Target: large ribosomal subunit protein uL23 from Candidatus Saccharibacteria bacterium; the sequence may be one domain of it.

Target sequence: MTPITLKPVITEKSMTMAAKGVYMFDVNPRANKPLIATAVKDQFKVDATQVRILIIKGKVKKFKGVEGQRKDKKRAYVTVKKGQKIAVFEINEEAK

Starting antibody Fv, heavy chain (H:) and light chain (L:), each numbered sequentially from its first residue: VH: QVQLQQSGPELVKPGVSVKISCKASGYDFTDDWMYWVKQRPGQGLEWIGWILPGYGITKYNEKFKGKATLTADTSSSTASMQLSSLTSEDSAVYFCARLSKGAYFYWGQGTSVTVSS VL: DIVLTQSPASLAVSLGQRATISCRASESHSSSRRTTFNWYQQKPGQPPKLLIYRASNLASGIPARFSGSGSRTDFTLTINPVEADDVATYYCQQLKGVLTTFGSGTKLEIK

Backbone model:
């Protein structure tokens, strides 16, 4: 049983979504919605109300006429229960 | 009290690499971004990149990709920056800086790097 | 990338006068309302010292003669009255999420 990896995605977009309670993670390929919801609760002590998964296709590259493709990324968008927050994303809280 | 203690001055020859360290205390090293900032003599402040130590996630200013490599050792609460293939343009003071949750920097004392033949 | 335009590059004021330093951010990169502005003072041989955070909040231990104002893309640091201890270089900083940039700096001199 391999644990689900939840690697925070840190971009301007992801930080904006975090302010709205939606958290972006890159996850291992075997992750599914129920496993991600459980992992988020176990690792961050928050309750997922929605999990969306997106597959980001690897770019196709040519090297000396030979095609190669970078690995796909599986990205999760985790909506948490209102009032809950994931600390690693708590930067630039709204100024008073 | 947040403290960032940087390694001492470096005098090096062109073409070699140098590694600067920054030991952190007084906060949770794994949860806050550690930035690196360059300041050449008589010039302004330029961010190099950041590391999120608990996850090993890095982001670099495009200007410094290939020049700087950021690492962190969470067991010793130490962030490090390696500068490769040094030239005279790399002579500067380098700061580590912790980004607080309040969105401002706590600064290390700076490390002077002098590249001379 | 964020571009900060700081002016003036140098400023000479008499003791007791008002000094005003401006910082303007480019509009690019912001799709977020999580943008903040900070002001730092730096004396030779020292790291930058926080003066003002989140545009207008006075940092702990900083005299009330320092103040910050502004919004959106235009921000101002005011020193009133200027004292001899204020001889330094001043930098603005913008943070947009975790993306940061610094202004070019303003050297403050007496007289």
């Amino acid at each position: 049983m391999t644990p689900i990896t939840l690697k925070p995605v840190i971009t301007e977009k992801s930080m904006t979504m975090a302010a709205k309670g939606v958290y972006m993670f890159d996850v291992n390929p075997r992750a599914n919605k129920p496993l991600i919801a459980t992992a988020v609760k176990d690792q961050f002590k928050v309750d997922a109300t929605q999990v969306r998964i997106l597959i980001i296709k690897g770019k196709v590259k040519k090297f000396k006429g030979v095609e190669g493709q970078r690995k796909d990324k599986k990205r999760a968008y985790v909506t948490v229960k209102k009032g809950q927050k994931i600390a690693v994303f708590e930067i630039n809280e709204e100024a008073k | 009290q947040v403290q960032l203690q940087q390694s001492g001055p470096e005098l090096v020859k062109p073409g070699v690499s140098v590694k600067i360290s920054c030991k952190a205390s007084g906060y949770d090293f794994t949860d806050d971004w550690m930035y690196w900032v360059k300041q050449r003599p008589g010039q302004g402040l330029e961010w190099i990149g950041w590391i999120l130590p608990g996850y090993g996630i890095t982001k670099y200013n495009e200007k410094f990709k290939g020049k700087a490599t950021l690492t962190a050792d969470t067991s010793s609460s130490t962030a490090s920056m390696q500068l490769s293939s040094l030239t005279s343009e790399d002579s500067a003071v380098y700061f580590c800086a912790r980004l607080s949750k309040g969105a401002y920097f706590y600064w290390g004392q700076g490390t002077s790097v002098t590249v001379s033949s | 990338d964020i571009v900060l335009t700081q002016s003036p590059a140098s400023l000479a004021v008499s003791l007791g006068q008002r000094a005003t330093i401006s910082c303007r951010a480019s509009e690019s990169h912001s799709s977020s309302r999580r943008t903040t502005f900070n002001w730092y003072q730096q004396k030779p041989g020292q790291p930058p010292k926080l003066l003002i955070y989140r545009a207008s909040n006075l940092a702990s231990g900083i005299p009330a003669r320092f103040s910050g104002s502004g919004s959106r893309t235009d921000f101002t640091l005011t020193i009133n009255p200027v004292e001899a201890d204020d001889v330094a270089t001043y930098y603005c900083q913008q943070l947009k999420g975790v993306l940061t940039t610094f202004g070019s700096g303003t050297k403050l001199e007496i007289k």

Structures and binding effects alike were computed, the latter by scoring model-generated interfaces; nothing was measured, and whether any of these designs really binds is unknown.

## Mutant 1: H:Tyr55 and L:Leu95

The first mutant carried two edits to the starting design, the first incumbent: H:Tyr55 to Phe in CDR-H2 and L:Leu95 to Val in CDR-L3. Predicted binding was essentially unchanged, and the incumbent stayed. H:Tyr55 had packed against target Pro8 and Val88. H:Phe55 kept both contacts and added target Phe44. L:Leu95 had no steady contact with the target, and neither did its valine replacement. The two aromatic rings are similar in size, which probably explains why losing the tyrosine hydroxyl mattered so little here.

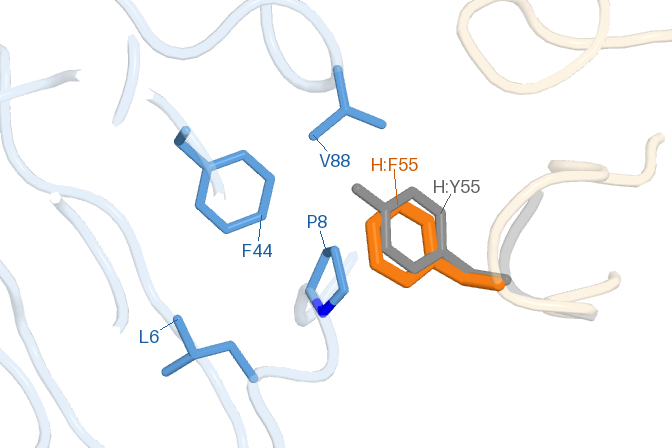
Close-up of H:Tyr55 to Phe beside target residues Leu6, Pro8, Phe44 and Val88, with the old side chain in gray, the new one in orange and the target in blue. The close-ups each come from a single predicted structure, whose polar contacts are dashed; the description keeps to bonds found in a majority of the models.

## Mutant 2: H:Lys101 and L:Gly97

This mutant combined H:Lys101 to Arg in CDR-H3 with L:Gly97 to Val in CDR-L3. The modelled interaction became much stronger, and both edits were carried forward into a new incumbent. H:Lys101 had used its side chain to hydrogen-bond the backbone of target Ala87. H:Arg101 kept that bond, and its own backbone now also paired with the backbones of target Asn92 and Glu93. L:Gly97 had only grazed target Ile91, whereas L:Val97 packed against target Met15. Valine supplies a nonpolar side chain where glycine has none, which plausibly suits a methionine, but the two edits came together and the gain cannot be divided between them.

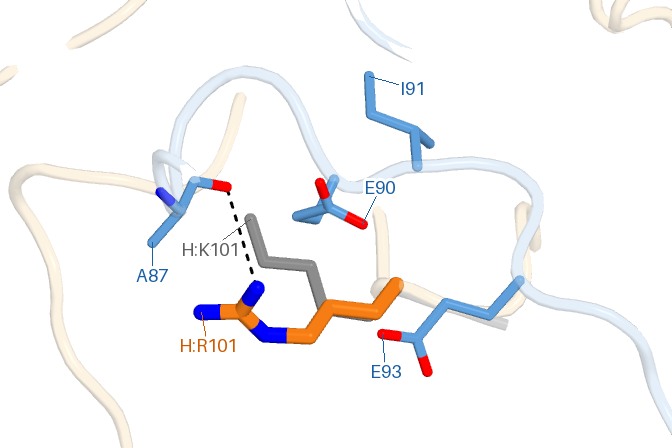
Close-up of H:Lys101 to Arg with target residues Ala87, Glu90, Ile91 and Glu93.

## Mutant 3: H:Tyr55, H:Ile57, L:Arg34 and L:Lys96

Four edits were made together: H:Tyr55 to Phe and H:Ile57 to Val in CDR-H2, L:Arg34 to Leu in CDR-L1, and L:Lys96 to Arg in CDR-L3. No real change in binding was predicted, so none was carried forward. H:Phe55 stayed on target Pro8 and Phe44 but lost Val88. H:Val57 held target Lys7 but no longer Pro8, in keeping with its shorter side chain. L:Arg34 had packed on target Met15 and Asn92 and hydrogen-bonded the backbones of Ile91 and Asn92; L:Leu34 gave all of this up and packed on target Thr16 instead. L:Arg96 preserved the salt bridge that L:Lys96 had made with target Glu12, as expected when one positive charge replaces another.

## Mutant 4: H:Ile57 and L:Val97

Here two larger aromatic residues went in: H:Ile57 to Trp in CDR-H2 and L:Val97 to Phe in CDR-L3. The pair was predicted to impair binding severely, and the incumbent was retained. In that incumbent, H:Ile57 packed on target Lys7 and Pro8, while L:Val97 packed on target Met15. With both edits in place the model gave no trustworthy placement of the binder, so there are no new contacts to interpret. Side-chain bulk may have been the problem at either site, but this mutant cannot say which.

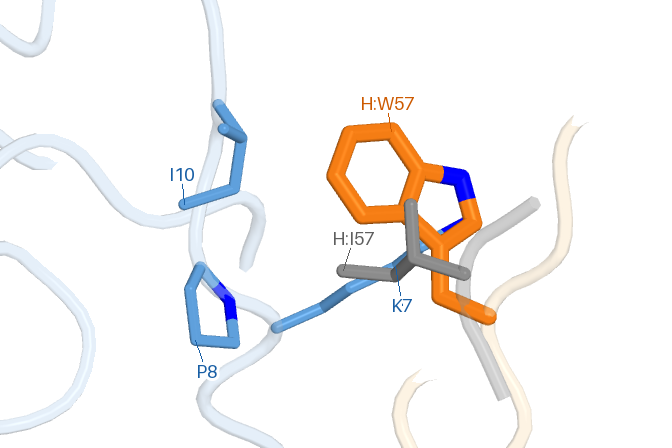
Close-up of H:Ile57 to Trp with target residues Lys7, Pro8 and Ile10.

## Mutant 5: H:Tyr55, H:Tyr104, L:Arg34 and L:Lys96

This mutant joined H:Tyr55 to Phe, H:Tyr104 to Phe in CDR-H3, L:Arg34 to Leu and L:Lys96 to Arg. It was predicted to improve binding, and all four edits entered the new incumbent. H:Phe55 kept the whole contact set of the tyrosine: target Pro8, Phe44 and Val88. L:Leu34 packed on target Met15 and Thr16, and its backbone still bonded to Asn92, although the arginine's bond to the Ile91 backbone was gone. L:Arg96 again held target Glu12. H:Tyr104 had no steady target contact before or after the edit. Elsewhere, the backbone of H:Gly102 paired with that of target Ile91, while H:Ala103 lost its packing on Asn92.

Three of these edits had also appeared in mutant 3, which broke even. The difference therefore lies in adding H:Phe104, in leaving H:Ile57 alone, or in both; the contacts do not settle it.

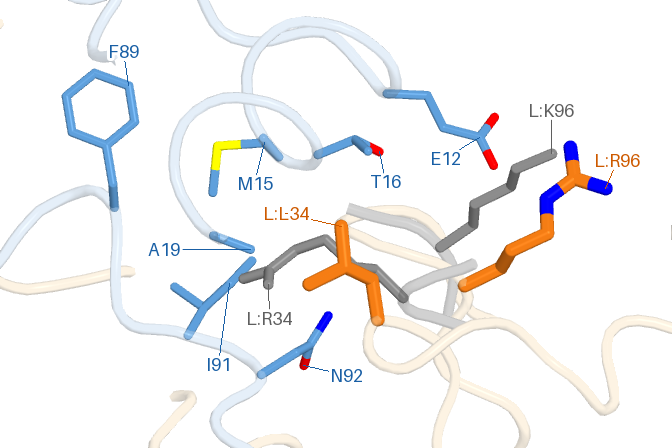
Close-up of L:Arg34 to Leu and L:Lys96 to Arg with target residues Glu12, Met15, Thr16, Ala19, Phe89, Ile91 and Asn92.

## Mutant 6: H:Asp32 and H:Trp33

Two neighbors in CDR-H1 were edited: H:Asp32 to Ser and H:Trp33 to Tyr. The modelled interaction grew stronger, and both edits were carried forward. H:Trp33 had packed on target Ile10 and Ile91, with a side-chain hydrogen bond to the backbone of Val88. H:Tyr33 kept the Ile10 packing and the Val88 bond but dropped Ile91. H:Asp32 had made no steady contact, and H:Ser32 only brushed target Ala95. Around them, the backbone of H:Asp28 paired with that of target Lys96, H:Asp31 packed on Val88, and H:Arg98 packed on Ala95. The smaller tyrosine may have let the loop settle closer, though the two edits were not separated.

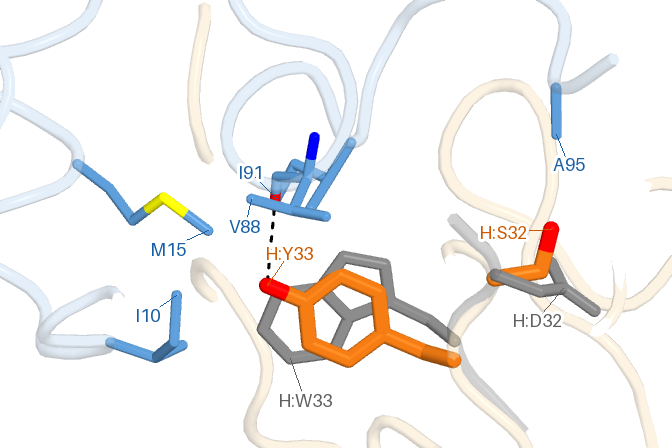
Close-up of H:Trp33 to Tyr and H:Asp32 to Ser with target residues Ile10, Met15, Val88, Ile91 and Ala95.

## Mutant 7: H:Ser32 and L:Thr36

The edits were H:Ser32 to Lys in CDR-H1 and L:Thr36 to Ile in CDR-L1. Predicted binding stayed level, and the incumbent remained. Both new side chains touched more of the target: H:Lys32 packed on target Ala95, and L:Ile36 packed on Ile91 and Asn92, where the serine and threonine had made only passing contact. Against that, H:Asp28 lost its backbone pairing with target Lys96, H:Asp31 its packing on Val88, and H:Arg98 its bond to the Ala95 backbone. The local gains were probably offset by these losses.

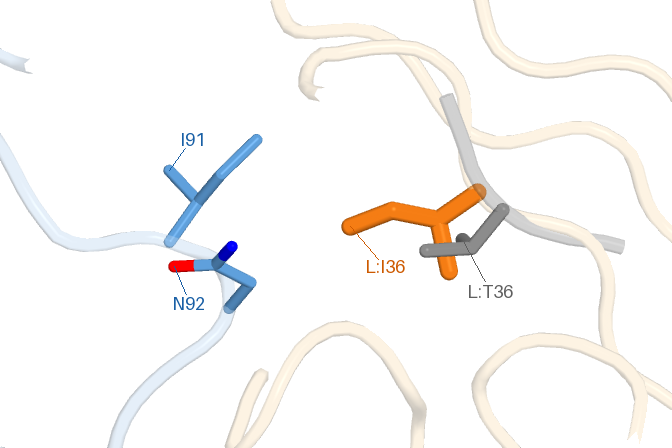
Close-up of L:Thr36 to Ile with target residues Ile91 and Asn92.

## Mutant 8: H:Asp31 and H:Ile57

H:Asp31 to Trp in CDR-H1 was paired with H:Ile57 to Val in CDR-H2. The predicted effect was neutral, and neither edit was kept. H:Trp31 held the aspartate's contact with target Val88 and added Phe44, one aromatic ring against another. H:Val57 kept target Lys7 but lost Pro8, just as in mutant 3, and L:Leu34 let go of target Thr16. The extra aromatic contact may have been canceled by what was lost.

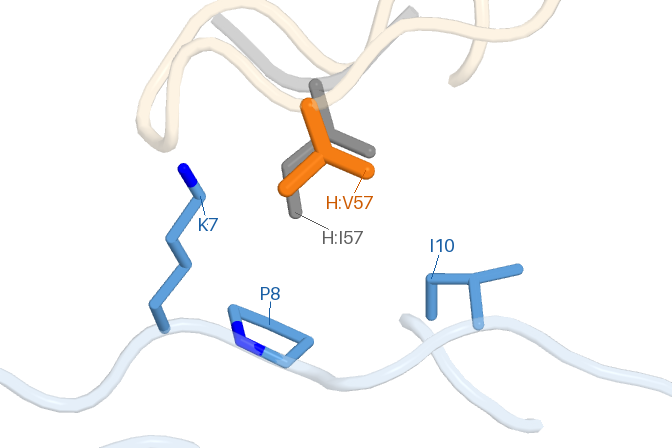
Close-up of H:Ile57 to Val with target residues Lys7, Pro8 and Ile10.

## Mutant 9: H:Met34 and H:Ile57

This mutant had H:Met34 to Ile in CDR-H1 and, once more, H:Ile57 to Val. Binding was expected to be about the same, so the incumbent stood. Residue H:34 had no steady target contact with either side chain. H:Val57 again reached only target Lys7, where the isoleucine had also covered Pro8, and L:Leu34 again lost Thr16. Valine is one carbon shorter than isoleucine, which fits the smaller contact.

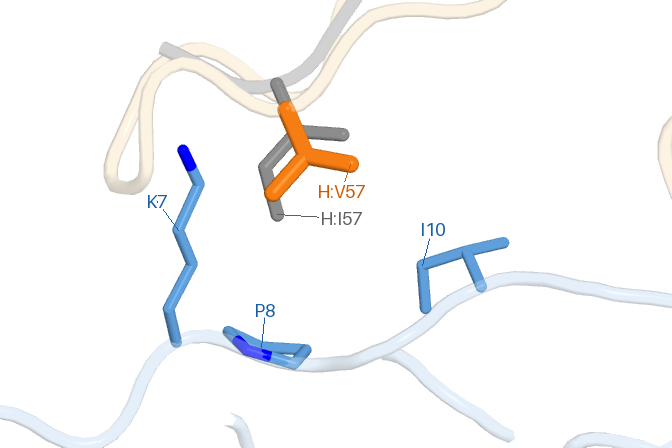
Close-up of H:Ile57 to Val with target residues Lys7, Pro8 and Ile10.

## Mutant 10: H:Thr30 and H:Asp31

Two adjacent CDR-H1 residues were edited, H:Thr30 to Asp and H:Asp31 to Trp. No meaningful shift in binding was predicted, and the incumbent was unchanged. H:Asp30, like the threonine, made no steady contact. H:Trp31 again covered target Phe44 as well as Val88. In CDR-H3, however, H:Arg98 lost its packing on target Ala95, and H:Ser100 lost its side-chain bond to the Ala95 backbone. As in mutant 8, added aromatic surface at H:31 brought no predicted benefit.

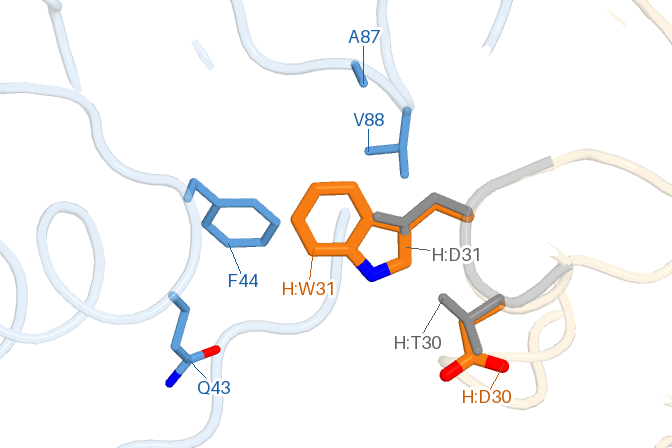
Close-up of H:Asp31 to Trp and H:Thr30 to Asp with target residues Gln43, Phe44, Ala87 and Val88.

## Mutant 11: H:Tyr33, H:Arg101, L:Arg33 and L:Val97

Four edits were combined: H:Tyr33 to His, H:Arg101 to Phe, L:Arg33 to Met in CDR-L1, and L:Val97 to Ile. Together they were predicted to impair binding, and the incumbent was kept. H:Tyr33 had packed on target Ile10 and bonded to the Val88 backbone; H:His33 merely skimmed Val88. H:Phe101 still packed on target Glu93 and Glu94 but lost the arginine's salt bridge with Glu94 and its backbone pairing with Glu93. L:Met33 kept the backbone bond to Asn92 without the packing on Ala19, and also removed a positive charge lying near target Lys85. L:Ile97 kept Met15 but not Glu12. Replacing a positive side chain with a nonpolar one beside two glutamates probably hurt, but its share of the loss is unknown.

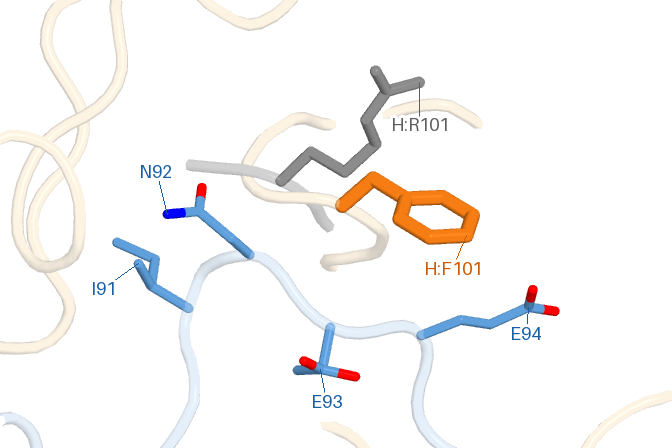
Close-up of H:Arg101 to Phe with target residues Ile91, Asn92, Glu93 and Glu94.

## Mutant 12: H:Asp28, H:Tyr33, H:Phe55 and H:Arg98

All four edits fell in the heavy chain: H:Asp28 to Asn, H:Tyr33 to Thr, H:Phe55 to Gln and H:Arg98 to Gly. The modelled interaction became far weaker, and the incumbent stayed. H:Thr33 and H:Gly98 had no steady contact, whereas H:Tyr33 had held target Ile10 and Val88, and H:Arg98 had held Ala95. H:Gln55 only grazed target Leu6 and Pro8, having replaced a ring packed on Pro8 and Phe44. H:Asn28 still reached the Lys96 backbone, now through its side chain. A polar glutamine is a poor match for a proline and a phenylalanine, but with so many contacts gone at once, no single edit can be blamed.

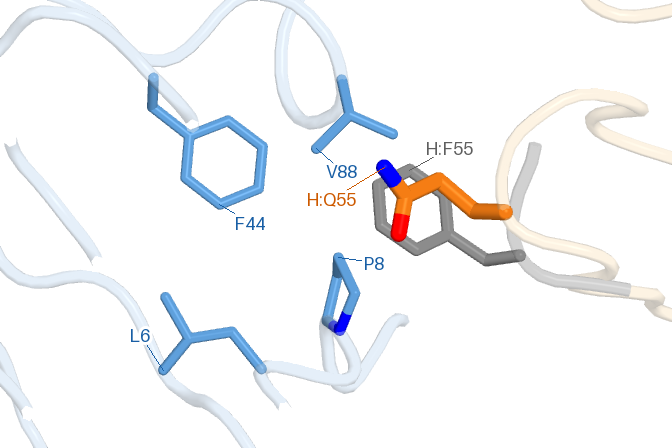
Close-up of H:Phe55 to Gln with target residues Leu6, Pro8, Phe44 and Val88.

## Mutant 13: H:Ser100, L:Ser30, L:Val97 and L:Val98

The edits were H:Ser100 to Leu in CDR-H3, L:Ser30 to Thr in CDR-L1, and L:Val97 to Leu with L:Val98 to Thr in CDR-L3. Weaker binding was predicted, and nothing was carried forward. L:Leu97 did gain ground, packing on target Thr11 as well as Glu12 and Met15. But H:Leu100 could not replace the serine's side-chain bond to the Ala95 backbone and just grazed Ile91, while L:Thr98 only touched Ile10, on which the valine had packed. H:Tyr33 also lost Ile10. L:30 made no steady contact in either form. Swapping a polar side chain for a nonpolar one at H:100 is a likely contributor, not a proven one.

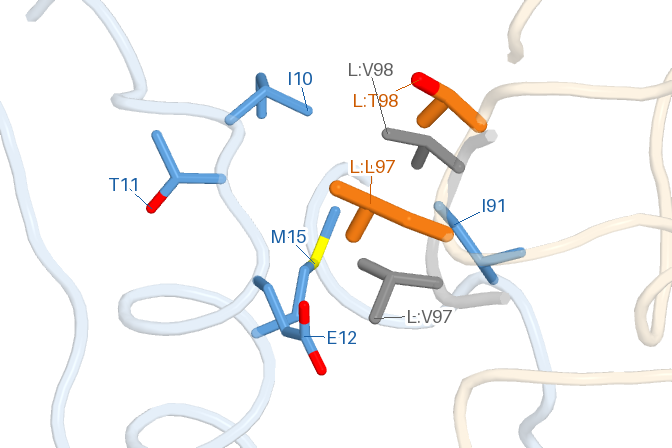
Close-up of L:Val97 to Leu and L:Val98 to Thr with target residues Ile10, Thr11, Glu12, Met15 and Ile91.

## Mutant 14: H:Phe55 and H:Arg101

H:Phe55 was returned to Tyr, alongside H:Arg101 to Lys. Binding was predicted to hold steady, and the incumbent remained. H:Tyr55 kept target Pro8 but not Phe44. H:Lys101 retained its backbone pairing with target Glu93 and its packing on Glu93 and Glu94, though the salt bridge with Glu94 was no longer modelled. Lysine still places a positive charge near these acidic residues, which may be why the edit was tolerated.

## Mutant 15: H:Tyr27, H:Gly102, L:Arg54 and L:Val97

This mutant carried H:Tyr27 to Glu in CDR-H1, H:Gly102 to His in CDR-H3, L:Arg54 to Ser in CDR-L2 and L:Val97 to Lys in CDR-L3. It was predicted to impair binding, so the incumbent was retained. The whole binder shifted on the target, which makes individual contacts hard to assign. H:His102 exchanged a backbone pairing with target Ile91 for contacts with Glu93. L:Ser54 only grazed Glu93, whereas L:Arg54 had bonded to the Asn92 backbone. L:Lys97 kept Met15, lost Glu12 and bonded to the Glu90 backbone. H:Glu27 lost even the slight touch on Lys96. H:Tyr33 no longer packed on Ile10, which may have added to the loss.

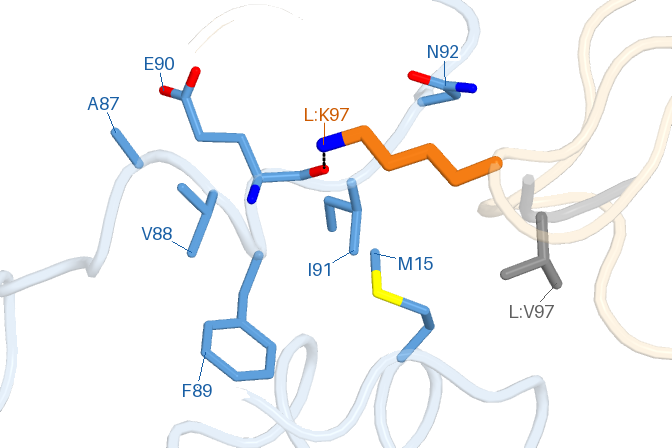
Close-up of L:Val97 to Lys with target residues Met15, Ala87, Val88, Phe89, Glu90, Ile91 and Asn92.

## Mutant 16: H:Phe55 and H:Arg98

H:Phe55 to Tyr was tried again, now with H:Arg98 to Thr in CDR-H3. The prediction showed no appreciable change, and the incumbent stood. H:Tyr55 packed on target Pro8 without Phe44, as in mutant 14. H:Thr98 had no steady contact, although H:Arg98 had both packed on target Ala95 and bonded to its backbone. The contacts alone would have suggested a loss, and they do not explain why none was predicted.

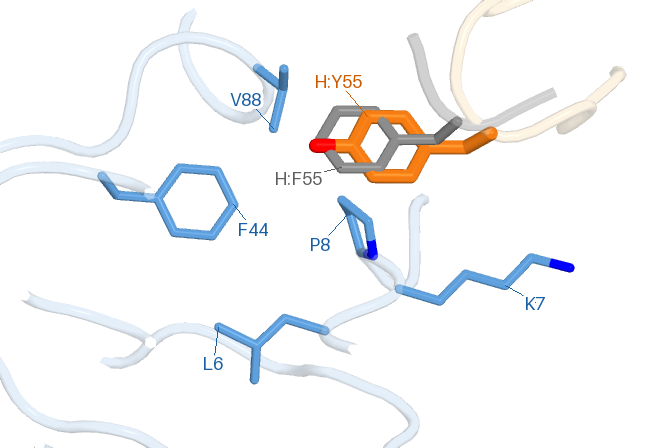
Close-up of H:Phe55 to Tyr with target residues Leu6, Lys7, Pro8, Phe44 and Val88.

## Mutant 17: H:Tyr33 and H:Phe55

H:Tyr33 to Val was combined with H:Phe55 to Tyr. Binding was predicted to be much weaker, and the incumbent stayed. H:Val33 had no steady contact, so both the packing on target Ile10 and the bond to the Val88 backbone vanished. H:Asp31 also left Val88, and H:Arg98 lost Ala95. H:Tyr55 kept Pro8, as before. Because that same edit sat in two mutants that broke even, most of the damage probably came from H:Val33, which lacks both the aromatic ring and the polar group of tyrosine.

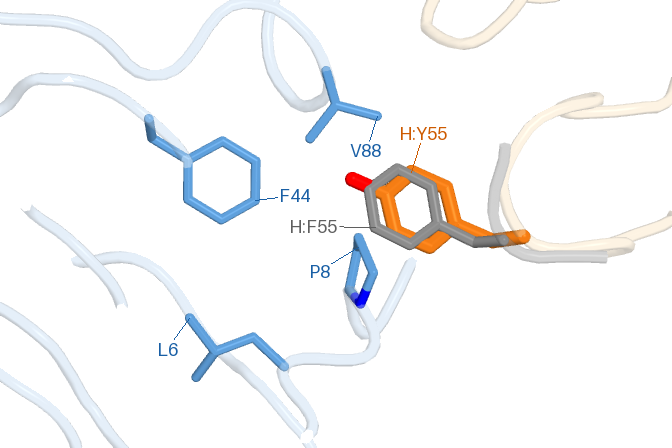
Close-up of H:Phe55 to Tyr with target residues Leu6, Pro8, Phe44 and Val88.

## Mutant 18: H:Tyr33 and L:Arg54

The last mutant paired H:Tyr33 to Ile with L:Arg54 to His. The modelled interaction weakened, and neither edit was adopted. H:Ile33 packed on target Ile91 but lost Ile10 and the bond to the Val88 backbone, which a purely nonpolar side chain cannot make. L:His54 barely met target Asn92, whose backbone the arginine had bonded. New backbone bonds from H:Arg101 to Ile91 and from L:Leu34 to Asn92 evidently did not compensate.

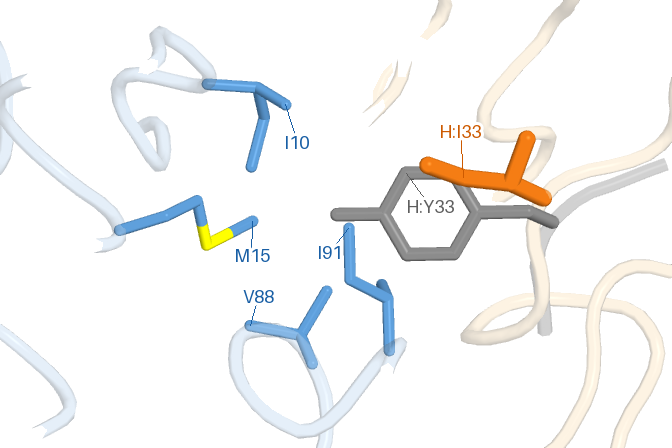
Close-up of H:Tyr33 to Ile with target residues Ile10, Met15, Val88 and Ile91.

## Final design

The incumbent from mutant 6 remained the best, with a predicted interaction far stronger than that of the starting design. It carried H:Asp32 to Ser, H:Trp33 to Tyr, H:Tyr55 to Phe, H:Lys101 to Arg, H:Tyr104 to Phe, L:Arg34 to Leu, L:Lys96 to Arg and L:Gly97 to Val.

Final sequences: VH: QVQLQQSGPELVKPGVSVKISCKASGYDFTDSYMYWVKQRPGQGLEWIGWILPGFGITKYNEKFKGKATLTADTSSSTASMQLSSLTSEDSAVYFCARLSRGAFFYWGQGTSVTVSS VL: DIVLTQSPASLAVSLGQRATISCRASESHSSSRLTTFNWYQQKPGQPPKLLIYRASNLASGIPARFSGSGSRTDFTLTINPVEADDVATYYCQQLRVVLTTFGSGTKLEIK

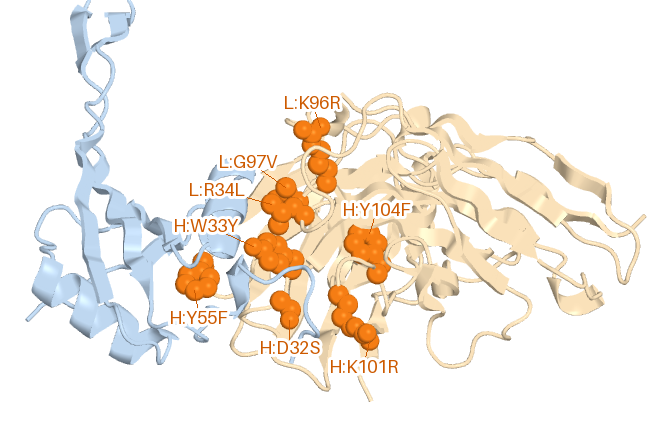
The whole final complex, with the target in pale blue, the binder in pale orange and the side chains that differ from the start as orange spheres.

## What this target favors in a binder

The predictions favored tyrosine at H:33, packed on target Ile10 and bonded to the Val88 backbone. Histidine, threonine, valine and isoleucine there all appeared in weaker mutants, each with other edits, and the valine case points most directly to this position. At H:55, facing Pro8 and Phe44, an aromatic ring was favored; phenylalanine and tyrosine were nearly interchangeable, while glutamine appeared only in a much weaker combination. Isoleucine suited H:57, over Lys7 and Pro8: valine never accompanied a gain, and tryptophan came with a collapse shared with another edit.

The acidic residues favored positive charge. Arginine or lysine served at H:101, near Glu93 and Glu94, and at L:96, opposite Glu12. At L:97, valine fitted against Met15 and Glu12, whereas larger or charged replacements occurred only in weaker mutants, never alone. Leucine at L:34, on Met15 and Thr16, belonged to an improved combination, and arginine at L:54 looked worth keeping, with similar doubt.

More contact was not reliably better: tryptophan at H:31 gained Phe44 without predicted benefit, and H:Arg98 could lose its contacts without predicted cost. The predictions advise against removing the H:33 tyrosine, putting a polar side chain at H:55, or giving up positive charge beside the glutamates.